# Designing a minibinder against an Ap4A hydrolase

An aspartate on a loop of the target meets three residues of the starting binder at once: an alanine, a leucine and an arginine that pairs with its charge. Around it lie prolines, leucines and other charged side chains. The target is an actinomycete diadenosine tetraphosphate (Ap4A) hydrolase of the HIT family, and the binder is a helical protein of 69 residues. All structures and outcomes here are computed, and none has been tested by experiment.

Target sequence: MSGCGLCPDGGATPAELAGPALDADGWLAGVLRGYEVPGWFAVFPPRHVESVDALSDGEADELGGALRRLTAAVRSATSCEKVYAVSFGERLPHFHVLIMAVPADLPAELRGAALIGGKDRLNDPAAACDVAQQVAERLRRP

Starting binder: MSEEERDERFRQLAREAGRALDERDAEALRRSYRELREFMAREPMSSSQRYRARLLMRLIRERLRELAQ

Here is the predicted structure of the unmutated complex.
């Protein structure tokens, strides 16, 4: 879809990603521009849909596996305590789930609902890229 | 110290810093900052560990400034 920053238009990397799109069991995953925190990824279908209830049967069947596999890779690469999964869609209407790694040492004021609002304090593009490379490697294994 | 022992020590220091931030204990915050700084100065660290240490140290400085007001 023209003008959508998460559509892989013509095979090109989606404009809203800060690096390559990864393949997570048929879904795409990547680090969002402006959300470049180590262990944070957007997970989204290649087809432009704007809500979870608009997924095809095949896409819906794949979603649990995609989240499960990406979460496992993120946990392994970051040694985090928890991984949050949220979906908002206010800025980017293309349906996506934001996966966010939460380390055990993160203070309580940045946990839970407060986490995404702390993105600018947590931002580290180089470390986010490093984690994304490790996650990509883990996802390429059968 | 072995790599495994270094990793365990870092996890301990990081958890203590997070706890000090939660408890808003100025003495514990100063101790955790010093220990993290010394660990970073003396030990090899992964990029992930360096990120977490720098983040914790920044948060400690912010909290100490708040507590001083």
């Amino acid at each position: 879809m023209s003008g959508c920053g998460l559509c892989p238009d013509g095979g090109a990397t989606p404009a809203e990603l800060a690096g390559p799109a990864l393949d997570a069991d048929g879904w795409l995953a990547g680090v969002l521009r402006g959300y470049e925190v180590p262990g944070w990824f957007a997970v989204f279908p290649p087809r432009h849909v704007e809500s979870v209830d608009a997924l095809s049967d095949g896409e819906a069947d794949e979603l649990g596996g995609a989240l499960r596999r990406l979460t496992a890779a993120v946990r392994s690469a970051t040694s985090c305590e928890k991984v949050y999964a949220v979906s908002f869609g206010e800025r980017l209407p293309h349906f996506h789930v934001l996966i966010m790694a939460v380390p055990a040492d993160l203070p309580a004021e940045l946990r839970g609902a407060a986490l995404i609002g702390g993105k600018d304090r947590l931002n580290d593009p180089a470390a986010a890229c490093d984690v994304a490379q490790q996650v990509a490697e883990r996802l390429r294994r059968p | 110290m072995s790599e495994e022992e270094r990793d365990e020590r870092f996890r301990q220091l990081a958890r203590e810093a997070g706890r000090a931030l939660d408890e808003r204990d100025a003495e514990a915050l100063r101790r955790s900052y010093r220990e993290l700084r010394e660990f970073m100065a003396r030990e090899p660290m992964s990029s992930s560990q360096r990120y977490r240490a720098r983040l914790l140290m920044r948060l400690i400085r912010e909290r100490l400034r708040e507590l001083a007001q």

The binder's third helix supplies most of the interface, while its first helix meets the target loop from Asp105 to Ala108. Each round makes one or more substitutions in the incumbent, the best binder so far, and is judged against it.

1. What happens if we change alanine 14 to tyrosine, in the first helix? The result is a large predicted loss. Ala14 rests its methyl group against target Asp105, whereas the tyrosine variant cannot be placed reliably on the target. A bulky ring may be hard to accommodate so near the loop.

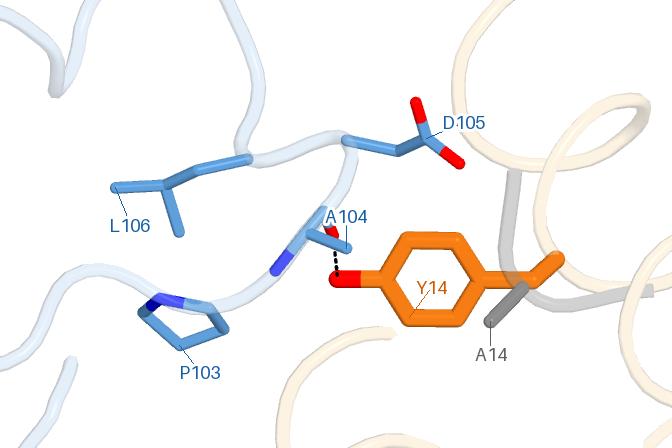
Alanine 14 to tyrosine beside target Pro103 through Leu106, with the old side chain gray, the new one orange and target residues blue. Each close-up shows one of several predicted models, with close polar atoms joined by dashes; the text counts only contacts that most of the models share.

2. What about leucine 56 to isoleucine, in the third helix? It ranks worse. Leu56 also lies against target Asp105, and the variant's position is uncertain. Isoleucine is equally large but branches closer to the backbone, which may suit both the helix and this contact less well.

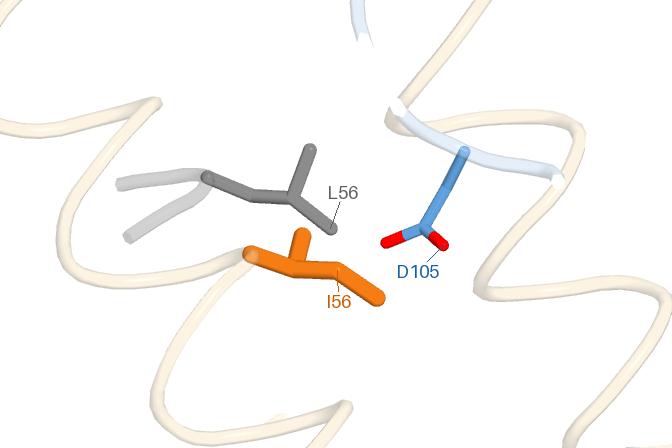
Leucine 56 to isoleucine, with target Asp105.

3. Farther along that helix, how does glutamate 62 to leucine fare? It is predicted to impair binding greatly. Glu62 forms a salt bridge with target Arg121, which uncharged leucine cannot do. With no dependable model of the new complex, we cannot separate the cost of removing a charge from that of adding a greasy side chain.

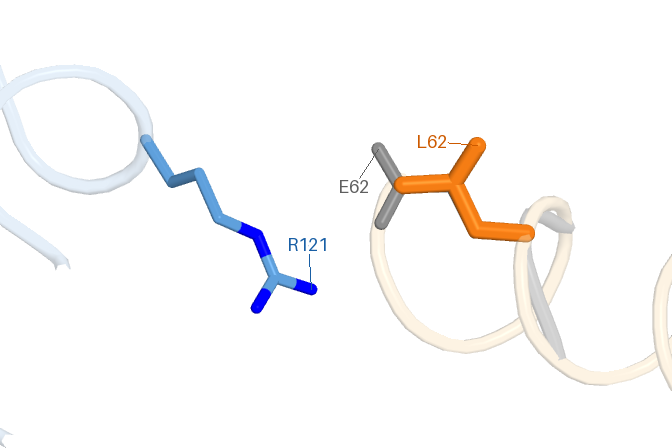
Glutamate 62 to leucine near target Arg121, with the variant overlaid on the incumbent's pose.

4. Suppose we combine alanine 14 to lysine, serine 47 to threonine, tyrosine 51 to threonine and leucine 55 to asparagine? The set comes out behind in the prediction. In the incumbent, Tyr51 touches target Pro38, Leu122, Asp124 and Ala127, Leu55 also meets Leu122, and Ser47 hydrogen-bonds to target Asp130. The variant has no clear placement. Smaller polar residues at 51 and 55 plausibly give up nonpolar contact, but no single substitution can be blamed.

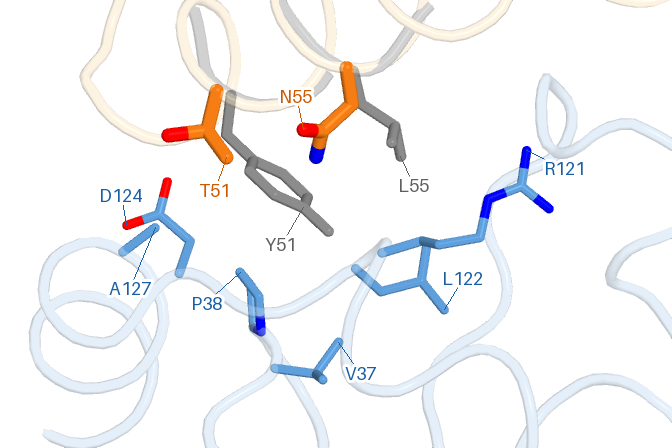
Tyrosine 51 to threonine and leucine 55 to asparagine, overlaid on the incumbent's pose near target Pro38, Leu122 and Asp124.

5. What does alanine 14 to phenylalanine do? It is disfavored by the calculation. Phe14 still touches target Asp105, but binder Asp22 stops packing against target Ala108, and binder Ser47 loses its hydrogen bond to target Asp130. As tyrosine also fares poorly, bulk here may shift the binder out of its seat.

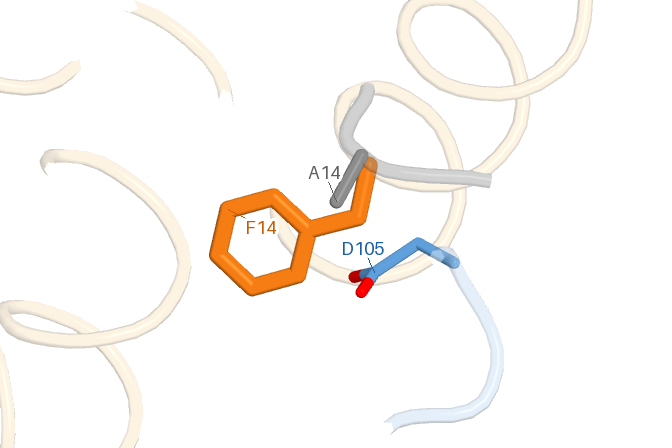
Alanine 14 to phenylalanine, next to target Asp105.

6. And tyrosine 51 to tryptophan, in the third helix? This is a predicted gain, and it becomes the incumbent. The new ring keeps target Pro38 and Ala127 and reaches Thr78 and Pro103, giving up Asp124 and Leu122, including a hydrogen bond to the latter's backbone. Binder Arg58 gains a hydrogen bond to the backbone of target Asn123, and binder Leu59 meets target Arg121. The broader indole probably covers this largely nonpolar patch better. The contacts lost in round 5 vanish here too, so their loss alone does not decide an outcome.

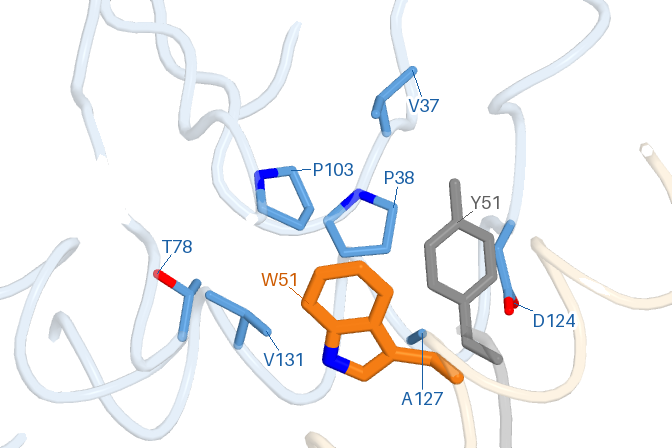
Tyrosine 51 to tryptophan, among target Pro38, Thr78, Pro103 and Ala127.

7. With Trp51 in place, what comes of glutamate 62 to leucine? It ranks far worse. Leu62 leans on target Arg121 without the salt bridge, and binder Trp51 loses touch with target Pro103. Nonpolar contact from leucine seems a poor exchange for the charge pair.

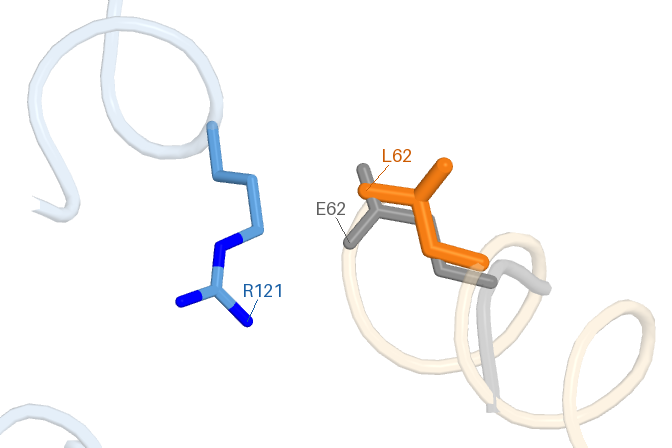
Glutamate 62 to leucine, beside target Arg121.

8. How does the calculation treat tryptophan 51 to arginine? It strongly disfavors the substitution. Trp51 lies against target Pro38, Thr78, Pro103 and Ala127, while the arginine variant finds no convincing arrangement. Despite acidic target residues nearby, a flexible charged chain apparently cannot replace a broad ring.

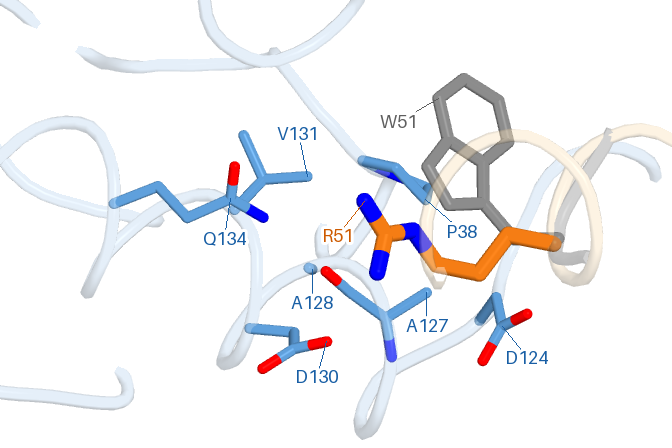
Tryptophan 51 to arginine, superimposed on the incumbent's pose near target Pro38, Asp124 and Asp130.

9. What if serine 48 to threonine, arginine 52 to tyrosine, leucine 59 to arginine and glutamate 62 to arginine come together? They bring a large predicted loss. The incumbent's Ser48 hydrogen-bonds to the backbone of target Thr78, its Arg52 and Glu62 pair with target Asp105 and Arg121, and its Leu59 touches target Pro107, Leu110 and Arg121. Removing both charge pairs and putting positive charges near Arg121 could account for this, though the variant's placement is unresolved.

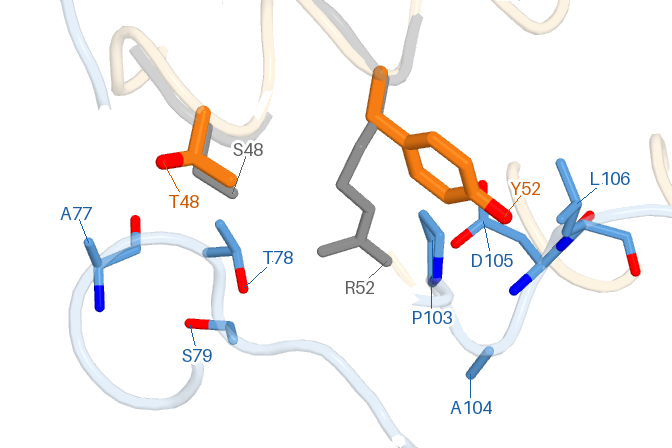
Arginine 52 to tyrosine and serine 48 to threonine, overlaid on the incumbent's pose near target Thr78, Pro103 and Asp105.

10. Where does leucine 55 to phenylalanine, midway along the third helix, leave us? Far behind in the prediction. Leu55 sits against target Leu122, and no trustworthy complex emerges with phenylalanine. A rigid ring may not fit where the two leucines meet.

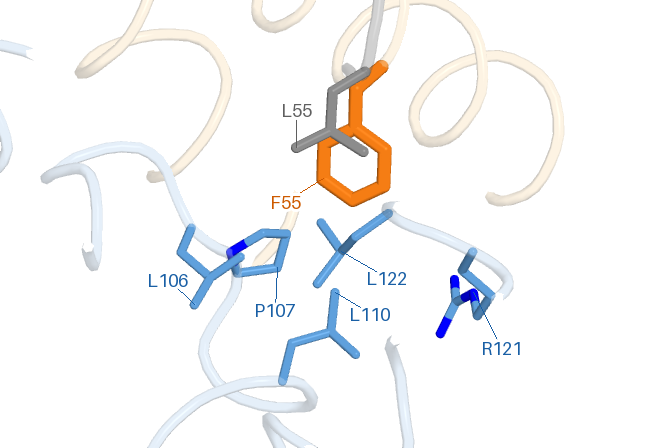
Leucine 55 to phenylalanine, with target Leu106, Leu110 and Leu122.

11. What follows from serine 48 to tyrosine, near the start of that helix? It is predicted to improve binding and is carried forward. Serine's hydrogen bond to the backbone of target Thr78 gives way to a ring lying against target Pro38, Thr78, Cys80 and Val131. Binder Trp51 trades target Thr78 for Val37. The added nonpolar contact seems to outweigh several costs: binder Arg54 and Arg58 lose their links to target Asp124 and Asn123, and binder Asp22 nears the like-charged target Glu109.

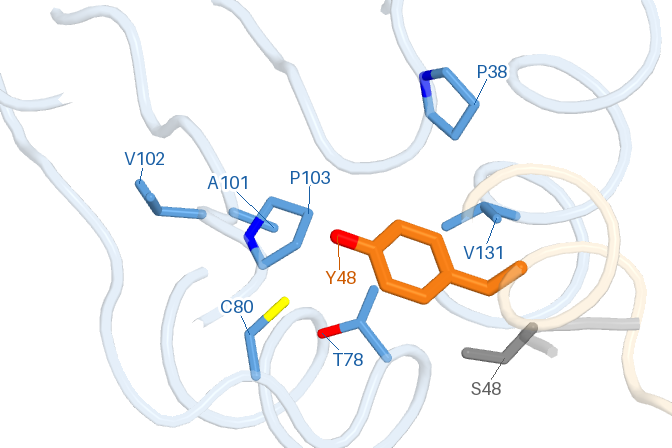
Serine 48 to tyrosine, among target Pro38, Thr78, Cys80 and Val131.

12. How about leucine 29 to methionine, serine 32 to alanine, arginine 58 to lysine and glutamate 62 to proline? The combination ranks better, and all four join the incumbent. Positions 29 and 32, in the second helix, make no lasting target contact before or after. Lys58 preserves the hydrogen bond to the backbone of target Arg121, while Pro62 gives up the salt bridge. Binder Asp22 leaves target Glu109 and settles against Ala108, and binder Trp51 loses target Pro103. Eased repulsion may help, but the contacts do not show which substitution is responsible. Proline usually disturbs helices and may merely be tolerated; the salt bridge at 62 is evidently dispensable in this setting.

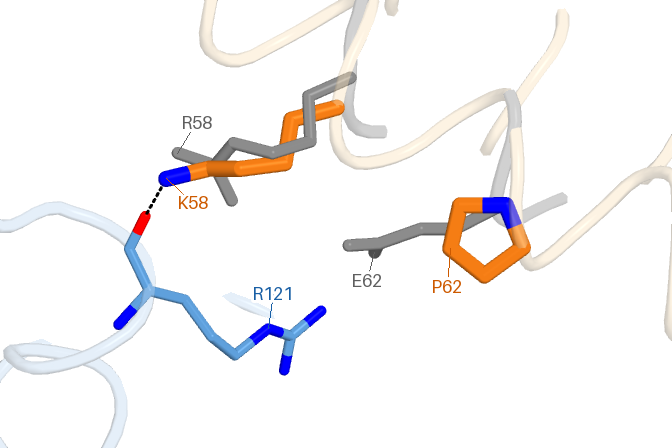
Arginine 58 to lysine and glutamate 62 to proline, with target Arg121.

13. What do we get from leucine 21 to methionine, leucine 56 to methionine, leucine 59 to glutamine and arginine 63 to lysine? A large predicted loss. Met21 lacks leucine's contact with target Pro107, and Lys63 lacks arginine's salt bridge to target Glu109. Met56 still touches target Asp105, and Gln59 keeps target Pro107 while adding a hydrogen bond to the Asp105 backbone. Yet binder Ala14 and Asp22 also lose their contacts, suggesting that the set loosens the first helix from the loop.

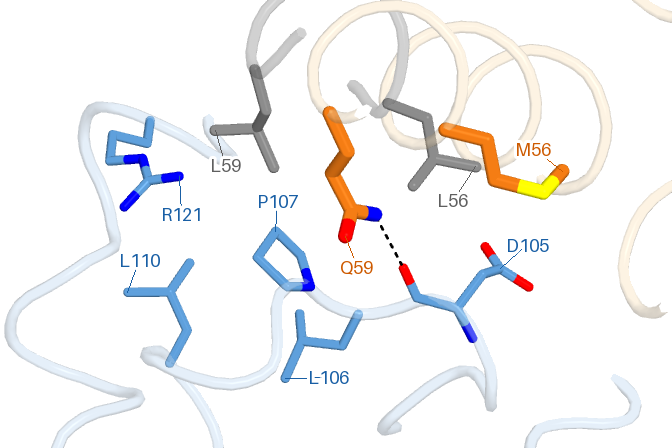
Leucine 59 to glutamine and leucine 56 to methionine, near target Asp105, Pro107 and Leu110.

14. Now take tryptophan 51 to alanine, leucine 55 to isoleucine, leucine 56 to glutamate and arginine 63 to lysine: how do they rank? Far worse. The incumbent's Trp51 now touches target Val37, Pro38, Leu122 and Asp124 and hydrogen-bonds to the Leu122 backbone. Alanine cannot span that surface, and Glu56 would put a negative charge beside target Asp105. Either could matter, as could the subtler changes facing target Leu122 and Glu109, but the variant cannot be positioned with confidence.

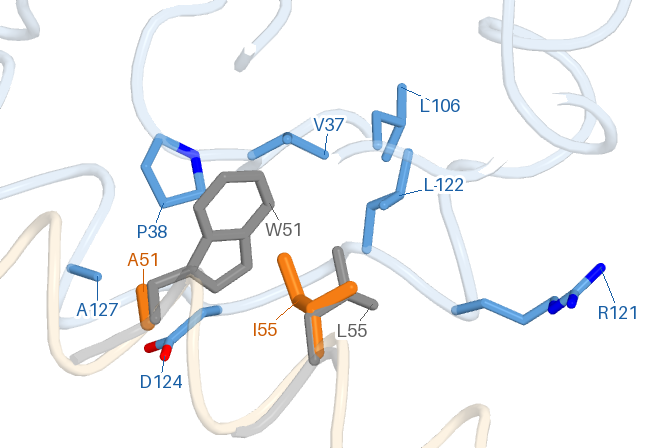
Tryptophan 51 to alanine and leucine 55 to isoleucine, superimposed on the incumbent's pose near target Val37, Pro38 and Leu122.

15. What of arginine 15 to histidine, tryptophan 51 to arginine, arginine 52 to asparagine and arginine 63 to methionine? Together they are predicted to impair binding severely. Binder Arg15 only grazes target Asp105, but Arg52 and Arg63 form salt bridges with target Asp105 and Glu109. No reliable arrangement emerges without them and the indole. Arginine at 51 is costly alone in round 8, so the share of the others is unclear.

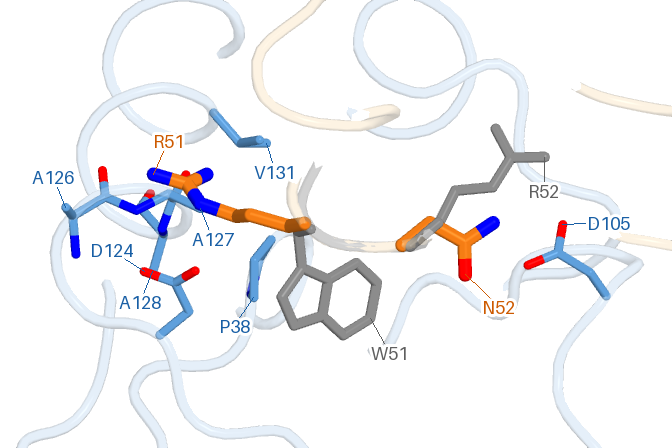
Tryptophan 51 to arginine and arginine 52 to asparagine, overlaid on the incumbent's pose near target Pro38, Asp105 and Asp124.

16. How does tryptophan 51 to serine fare by itself? It comes out behind in the prediction. Ser51 hydrogen-bonds to target Asp124 but surrenders the ring's packing and its bond to the target Leu122 backbone. Binder Lys58 loses its bond to target Arg121, while binder Arg15 gains contact with target Ala104. A small polar contact apparently cannot repay the lost surface.

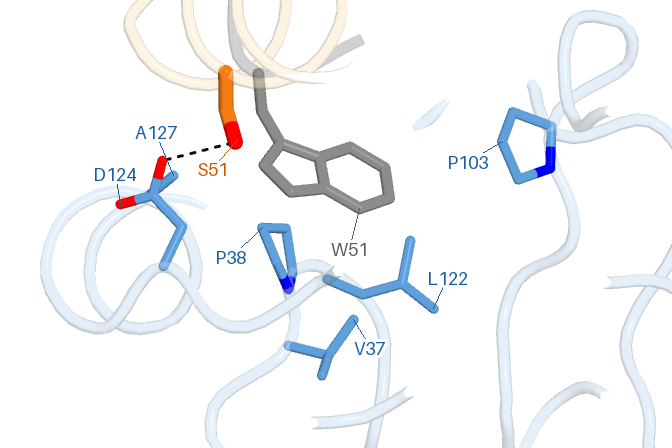
Tryptophan 51 to serine, among target Val37, Pro38, Leu122 and Asp124.

The best design overall is that of round 12, which ranks far better than the start and has a confidently predicted interface. It carries Trp51 from round 6 and Tyr48 from round 11, along with Met29, Ala32, Lys58 and Pro62.

Final binder: MSEEERDERFRQLAREAGRALDERDAEAMRRAYRELREFMAREPMSSYQRWRARLLMKLIRPRLRELAQ

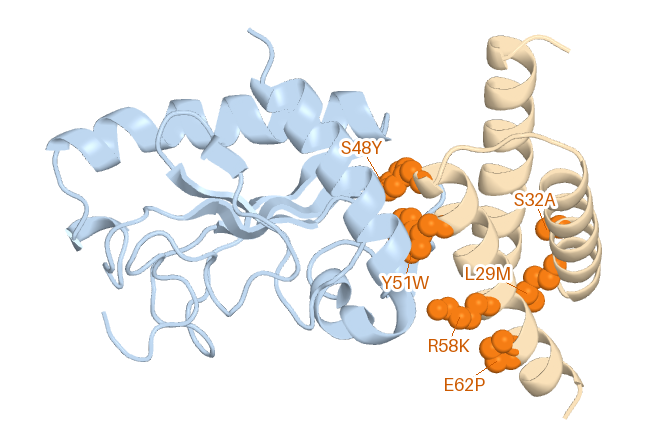
The whole final complex, with the target pale blue, the binder pale orange and side chains that differ from the start as orange spheres.

So what does this target want from a binder? The predictions favor aromatic rings at binder positions 48 and 51, each supported by a single substitution. Tyrosine at 48 covers target Pro38, Thr78 and Val131, and tryptophan at 51 covers target Val37, Pro38, Leu122 and Asp124. Nearby they favor keeping a small alanine at 14 and leucine at 56 against target Asp105, and leucine at 55 against target Leu122.

The favored design also sets Leu21 and Leu59 against target Pro107, pairs Arg52 and Arg63 with target Asp105 and Glu109, and bonds Lys58 to the backbone of target Arg121, though these positions are varied only in groups. The predictions argue against rings at 14 or 55, isoleucine at 56, leucine at 62, and small or charged replacements for the ring at 51.